Substitutions in a minibinder against a Hymenobacter DUF6970 protein

The target was a DUF6970 domain-containing protein from Hymenobacter.

Target sequence: MKRTLTLIMLGTLGLNACKKDEVTEDIPGCITQEVEAFTVNSTCKTTGLTTGASVKQYRFQNDLVYVFDEGSCQAGFSLVYNQKCEGIGSLGGFAGSTKINGESFSKAEFMRTIWQN

Starting binder sequence: DEQADEYKVRRAEKMVKGLEKLGDLDQVLNMYYYVQFLLKKVEKQGKDTSFHRRIKRRFRRYLRRLERVYKRLKAA

The two are predicted to dock like this:
């Protein structure tokens, strides 16, 4: 039973959600909580030489996923969470991972940046 | 500080639990190296408190879990 809050938010913007390709889904509360913790504990900032930490939303395998990227200061390691805040894989890092659930993440559709350092 | 270290351990825990379900060797290896990296950072802090010992034990526990998952997947 996910909160009616999500449905209410979609309902209030229902005309846009029904008529367009744009994202109308609210970010799950558990993702919002993780973003807050991540921003407090992330020190990698974007500079001319580094890409800072970020949280970005993608559509991947017909689902919304959240890439928590630690930035180049931390070997470019990203953790990927689904809508239920379950860890479904990692990208980059020391192994240079490119696949989530057996499929290249290059196929993911960028939706929006939730936070950027 | 202790908040940042606890956060990193909880984050590693959440991911390890997810990766055990997925059965992807590449993901297990990438996570192993990342947890190893986090453990090394804590070790370099040089503090020997009960909190730091607990955090290091938790990271080492997750490394062992990842090793077991790796061996299981490789044998399959």
């Amino acid at each position: 039973m996910k909160r009616t809050l999500t449905l209410i938010m979609l309902g209030t913007l229902g005309l846009n959600a029904c008529k367009k390709d744009e994202v109308t889904e609210d970010i799950p509360g558990c993702i919002t909580q993780e973003v807050e913790a991540f921003t407090v504990n992330s020190t990698c900032k974007t500079t001319g030489l580094t890409t800072g930490a970020s949280v970005k939303q993608y559509r991947f395998q017909n689902d919304l996923v959240y890439v928590f990227d630690e930035g180049s200061c931390q070997a470019g390691f990203s953790l990927v969470y689904n809508q239920k805040c379950e860890g479904i894989g990692s990208l980059g890092g020391f192994a240079g991972s490119t696949k989530i659930n057996g499929e290249s993440f290059s196929k993911a559709e960028f939706m929006r940046t939730i936070w950027q350092n | 500080d202790e908040q940042a270290d606890e956060y990193k351990v909880r984050r590693a825990e959440k991911m390890v639990k997810g990766l055990e379900k997925l059965g992807d060797l590449d993901q297990v290896l990438n996570m192993y190296y990342y947890v190893q990296f986090l453990l090394k950072k804590v070790e370099k802090q040089g503090k020997d408190t009960s909190f730091h010992r607990r955090i290091k034990r938790r990271f080492r526990r997750y490394l062992r879990r990842l090793e077991r998952v790796y061996k299981r997947l490789k044998a399959a």

Every structure, gain, loss and neutral result described here was computed, not measured.

In round 1, the substitution K8Y in the binder's first helix was predicted to be advantageous. K8 had made no lasting contact, whereas Y8 grazed target N41, S42, E70 and Q74. The ring may have covered this polar patch better, though such light contacts explained little. This variant became the template, the best design so far and the base for further substitutions.

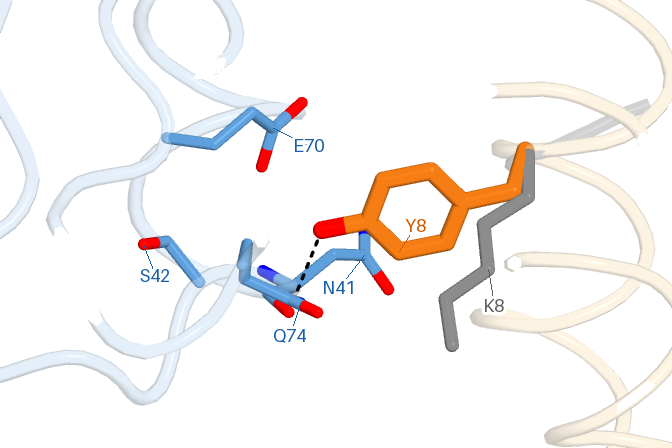
K8Y beside target N41, S42, E70 and Q74, with the old side chain gray, the new one orange and target residues blue. Dashes in these pictures mark polar contacts in a single prediction; some don't hold up in repeat predictions, and the text doesn't count them.

Round 2 tried Q27D in the second helix, and the prediction was damaging. Q27 had rested against target G89 and S90, hydrogen bonding to the S90 side chain and the backbones of S90 and K99. Aspartate kept the S90 bonds but lost the packing and the K99 bond, probably because it was one carbon shorter. The template kept Q27.

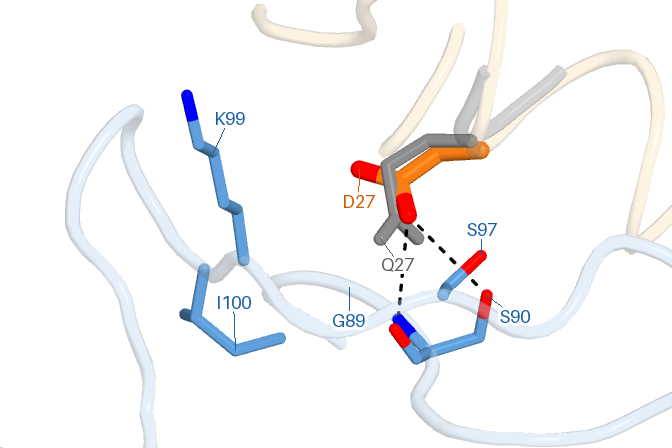
Q27D with target G89, S90, S97 and K99.

Round 3 combined D26E+Y34M in the second helix, a pair predicted to be damaging and therefore dropped. Either acid at position 26 only brushed target S97. Y34 had lain against target E70 and F77 and hydrogen bonded to E70, while methionine, lacking a hydroxyl, held only F77. Binder K41 also lost its bond to target Q74. Y34M looked the likelier cause, but was not tested alone.

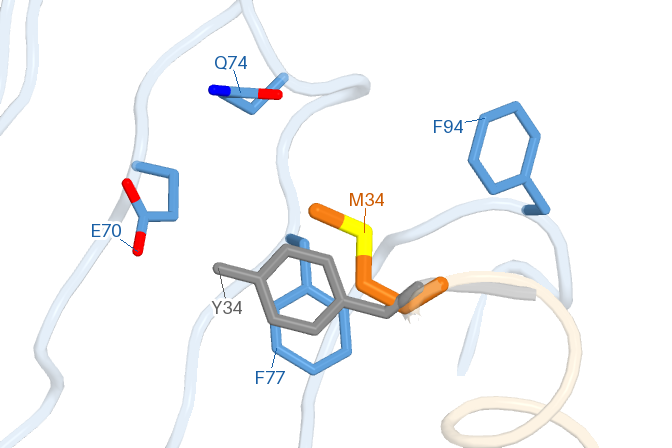
Y34M with target E70, Q74, F77 and F94.

L19D+Y34L, in round 4, was predicted to be severely damaging and was discarded. The binder could not be placed reliably on the target, so there were no new contacts to read. Leucine could not supply the tyrosine's bond to target E70, and aspartate put a charge in place of a first-helix leucine near target G89. Either could have contributed.

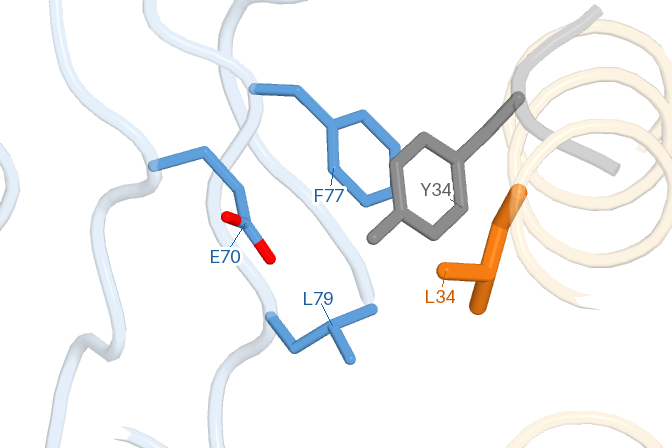
Y34L with target E70, F77 and L79.

Round 5 made one substitution in each of these helices, M15A+Y33L, with an advantageous predicted result. M15 had touched target L79, G87 and G89, and alanine retained only L79. L33 leaned on target F94, as the tyrosine had. Nearby, binder D26 gained a hydrogen bond to target S97, binder N30 gained one to the F94 backbone, and binder Y34 reached target A75, although binder R11 lost its contact with target F38 and its salt bridge to E70. Smaller side chains may have let the second helix settle closer. Both entered the template.

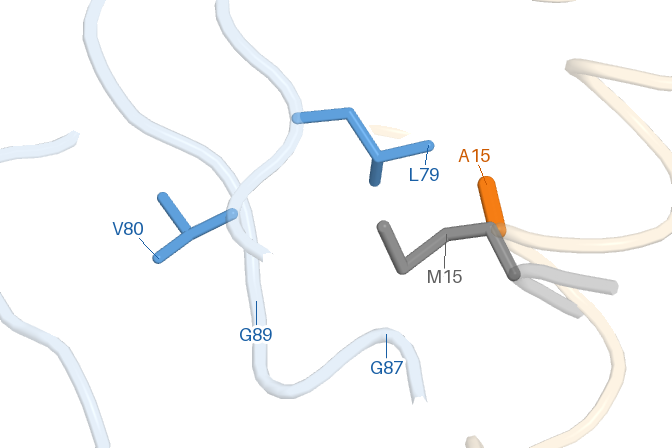
M15A with target L79, V80, G87 and G89.

In round 6, L22R+K41L was predicted to be damaging, and neither was kept. In the first helix, L22 had made a hydrophobic contact with target I88, whereas arginine merely skimmed I88 and N101. In the second, leucine could not replace the hydrogen bond from K41 to target Q74. Each substitution removed a chemically matched contact, so the cost could not be assigned to one.

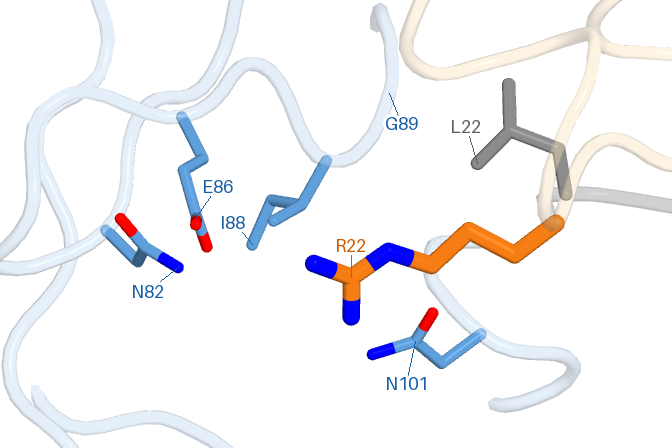
L22R with target I88, G89 and N101.

Round 7 introduced A4E+R11L in the first helix and was predicted to be tolerated, with no clear change. Position 4 stayed at the fringe of target N41. L11 preserved the contact with target L79 but not the arginine's bond to the F68 backbone. Binder Y8 gained a hydrogen bond to target E70, while binder Y34 switched its own from E70 to Q74, a rearrangement that perhaps offset the loss. The template stood.

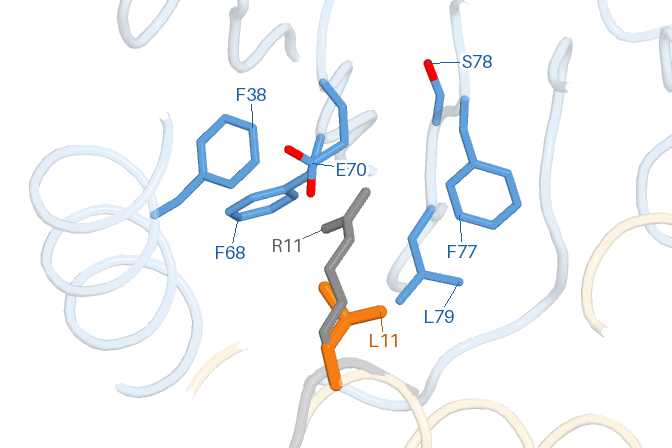
R11L with target F38, F68, E70 and L79.

For Y7F in round 8, the computed effect was damaging, so Y7 stayed. Both rings at this first-helix position lay against A37, F38 and N41 on a target helix, and the direct contacts did not explain the difference. Removing the hydroxyl may have shifted the binder, since the losses elsewhere included a bond that binder Y8 had by then formed to the target N41 backbone.

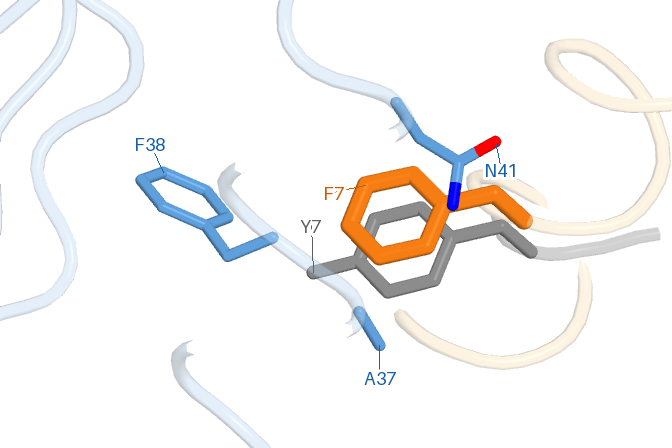
Y7F with target A37, F38 and N41.

Round 9 tested Y7I, which was predicted to be strongly damaging and was set aside. Isoleucine touched target N41 but no longer A37 or F38, and binder R11 lost its hold on target F68 and L79. A short, branched side chain apparently could not span the surface that a flat ring had covered.

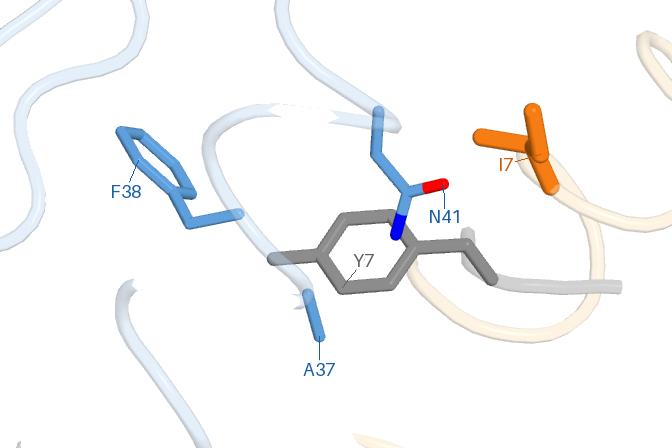
Y7I with target A37, F38 and N41.

L33F followed in round 10 and came out as damaging in the prediction. Both side chains met target F94, but with phenylalanine, binder N30 stopped packing against target S97 and binder Y34 left target A75. The extra bulk may have disturbed the seating of the second helix. L33 remained.

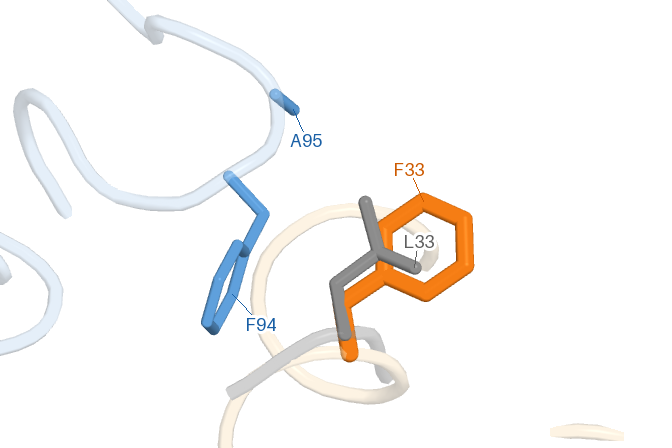
L33F with target F94 and A95.

In round 11, the first-helix substitution K14L was predicted to be damaging. K14 had lain along target E34 and Y81 and formed a salt bridge with E34. Leucine, shorter and uncharged, found no stable partner, which suggested that the site needed reach or positive charge. The lysine was retained.

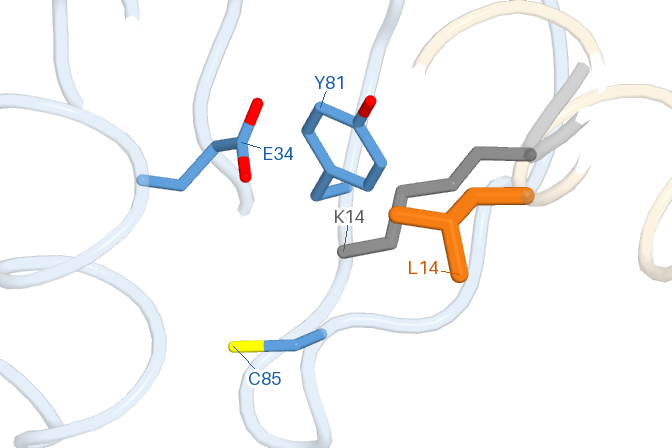
K14L with target E34, Y81 and C85.

Round 12 restored a starting residue with L33Y, a reversal predicted to be damaging and not adopted. The contact with target F94 persisted, and no other contact change accounted for the result. Still, both aromatic residues had now fared worse than leucine, consistent with a preference for less bulk. This also indicated that Y33L had contributed in round 5, while the role of M15A remained unknown.

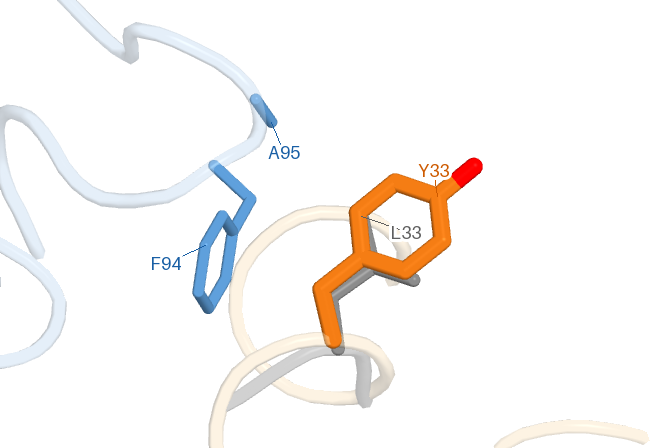
L33Y with target F94 and A95.

Y7M, in round 13, was predicted to be highly damaging, leaving the template as it was. Like isoleucine, methionine kept target N41 and lost A37 and F38. Because an unbranched chain fared badly too, the missing ring was a better explanation than branching. All three replacements of Y7 also cost binder Y8 its backbone bond to target N41.

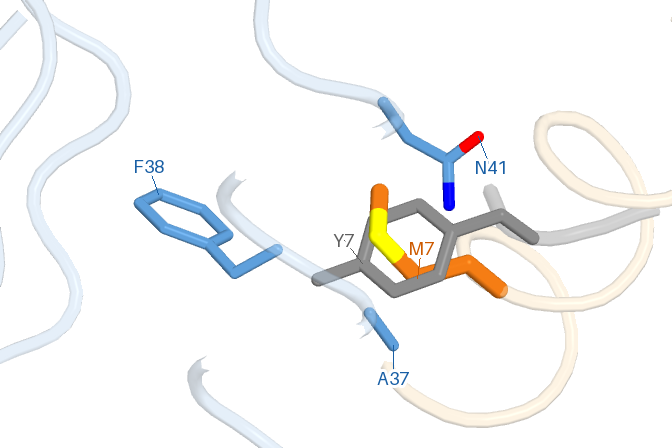
Y7M with target A37, F38 and N41.

Round 14 made D26E alone, and it was predicted to be tolerated, neither helping nor hurting. The hydrogen bond to target S97 gave way to glancing contacts with A95, G96 and S97, so that bond seemed dispensable. Although obtained on a later template, this result further implicated Y34M in round 3. D26 was carried forward.

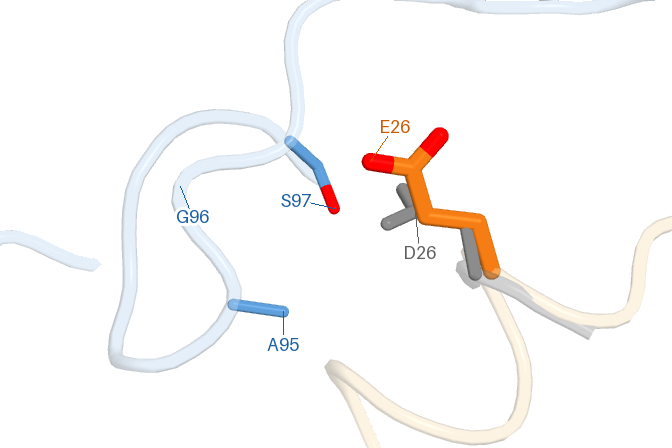
D26E with target A95, G96 and S97.

In round 15, M31V in the second helix was predicted to be advantageous. Valine sat against target F77, as methionine had. Binder R11 regained its salt bridge with target E70, while binder A15 lost touch with target L79. A compact, less flexible hydrophobic residue may have fitted F77 more easily, but the contacts gave no firm explanation. V31 joined the template.

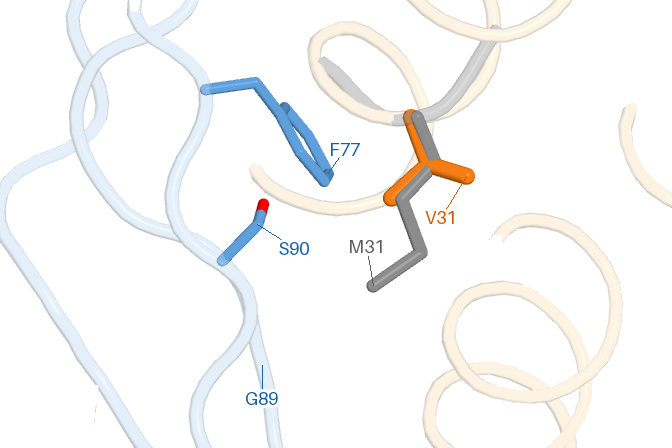
M31V with target F77, G89 and S90.

Round 16 changed the neighboring position with N30Y, and the predicted effect was severely damaging. The small amide of N30 had hydrogen bonded to target S90 and S97 and to the backbones of G92 and A95. Tyrosine still touched A95 and S97 but made none of these bonds, and both it and binder V31 lost target F77. The ring was probably too large for a loop that suited an amide's paired donor and acceptor. N30 stayed.

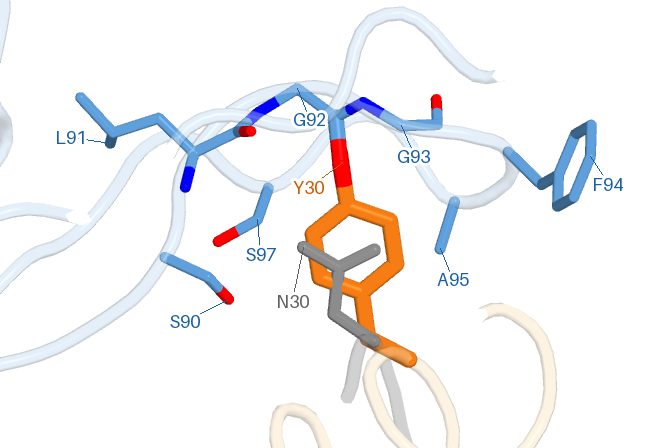
N30Y with target S90, G92, A95 and S97.

The charge reversal K41E, in round 17, was predicted to be damaging and was rejected. K41 had donated a hydrogen bond to target Q74, whereas glutamate made no persistent contact. Leucine had lost the same bond in round 6, so a long hydrogen bond donor appeared useful here.

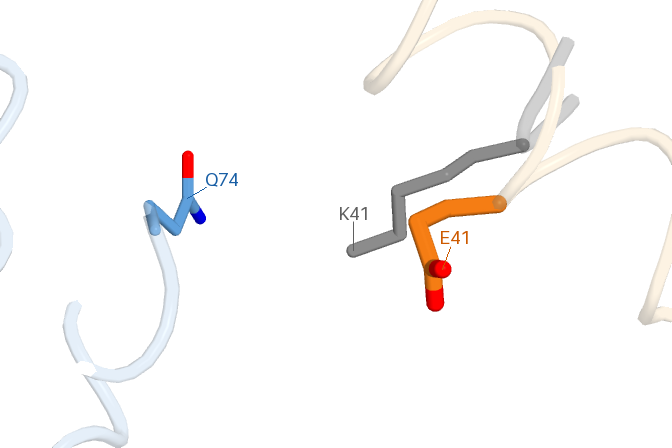
K41E with target Q74.

Round 18 tested R11L by itself, which was predicted to be tolerated, about level with the template. Leucine kept target L79 but gave up the salt bridge to E70 and the bonds to the F68 and F77 backbones. Binder Y8 again bonded to target E70, and binder K14 formed a salt bridge with target E34, possibly in compensation. R11 was retained.

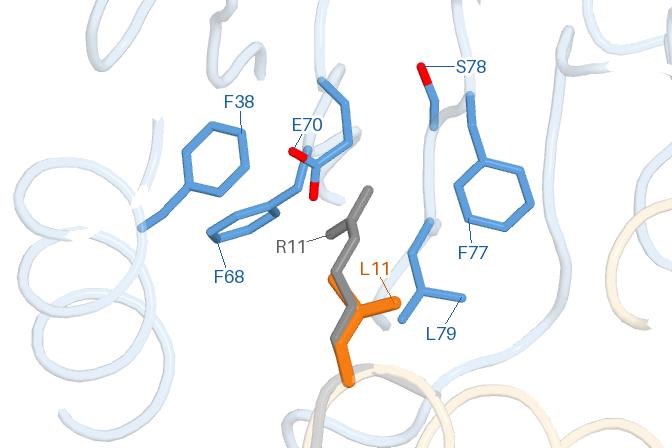
R11L with target F68, E70, F77 and L79.

The best design overall was the template from round 15, carrying K8Y+M15A+M31V+Y33L. It was predicted to be far better than the starting binder, and its interface was modelled with confidence.

Final binder sequence: DEQADEYYVRRAEKAVKGLEKLGDLDQVLNVYLYVQFLLKKVEKQGKDTSFHRRIKRRFRRYLRRLERVYKRLKAA

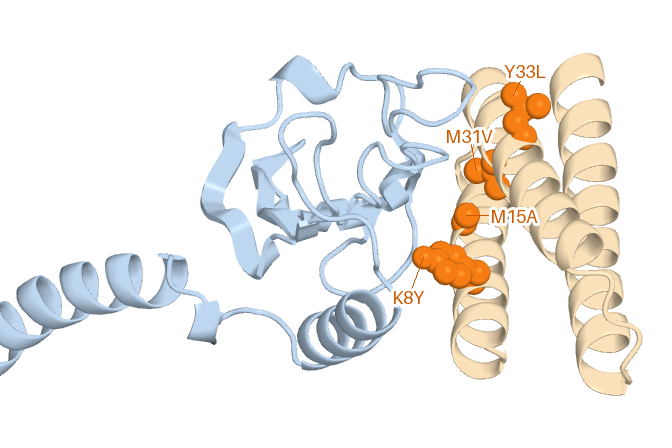
The final complex, with the target pale blue, the binder pale orange and side chains that differ from the start as orange spheres.

On the binder's first helix, the predictions favored an aromatic ring at position 7, preferably tyrosine, across target A37, F38 and N41. They also favored tyrosine over lysine at position 8, and lysine over leucine at position 14, near target E34 and Y81. Position 11 accepted arginine or leucine, both of which reached target L79.

On the second helix, they favored polar side chains of matching length: Q27 and N30 for the target stretch from S90 to K99, K41 for target Q74, and probably Y34 for target E70 and F77. Modest hydrophobic residues suited the target's phenylalanines, with binder V31 against F77 and binder L33 against F94, while position 26 took either acid. The changes to avoid, by these predictions, were above all removing the ring at 7 or putting a bulky one at 30, and also shortening 27 to aspartate, placing an aromatic residue at 33 or reversing the charge at 41.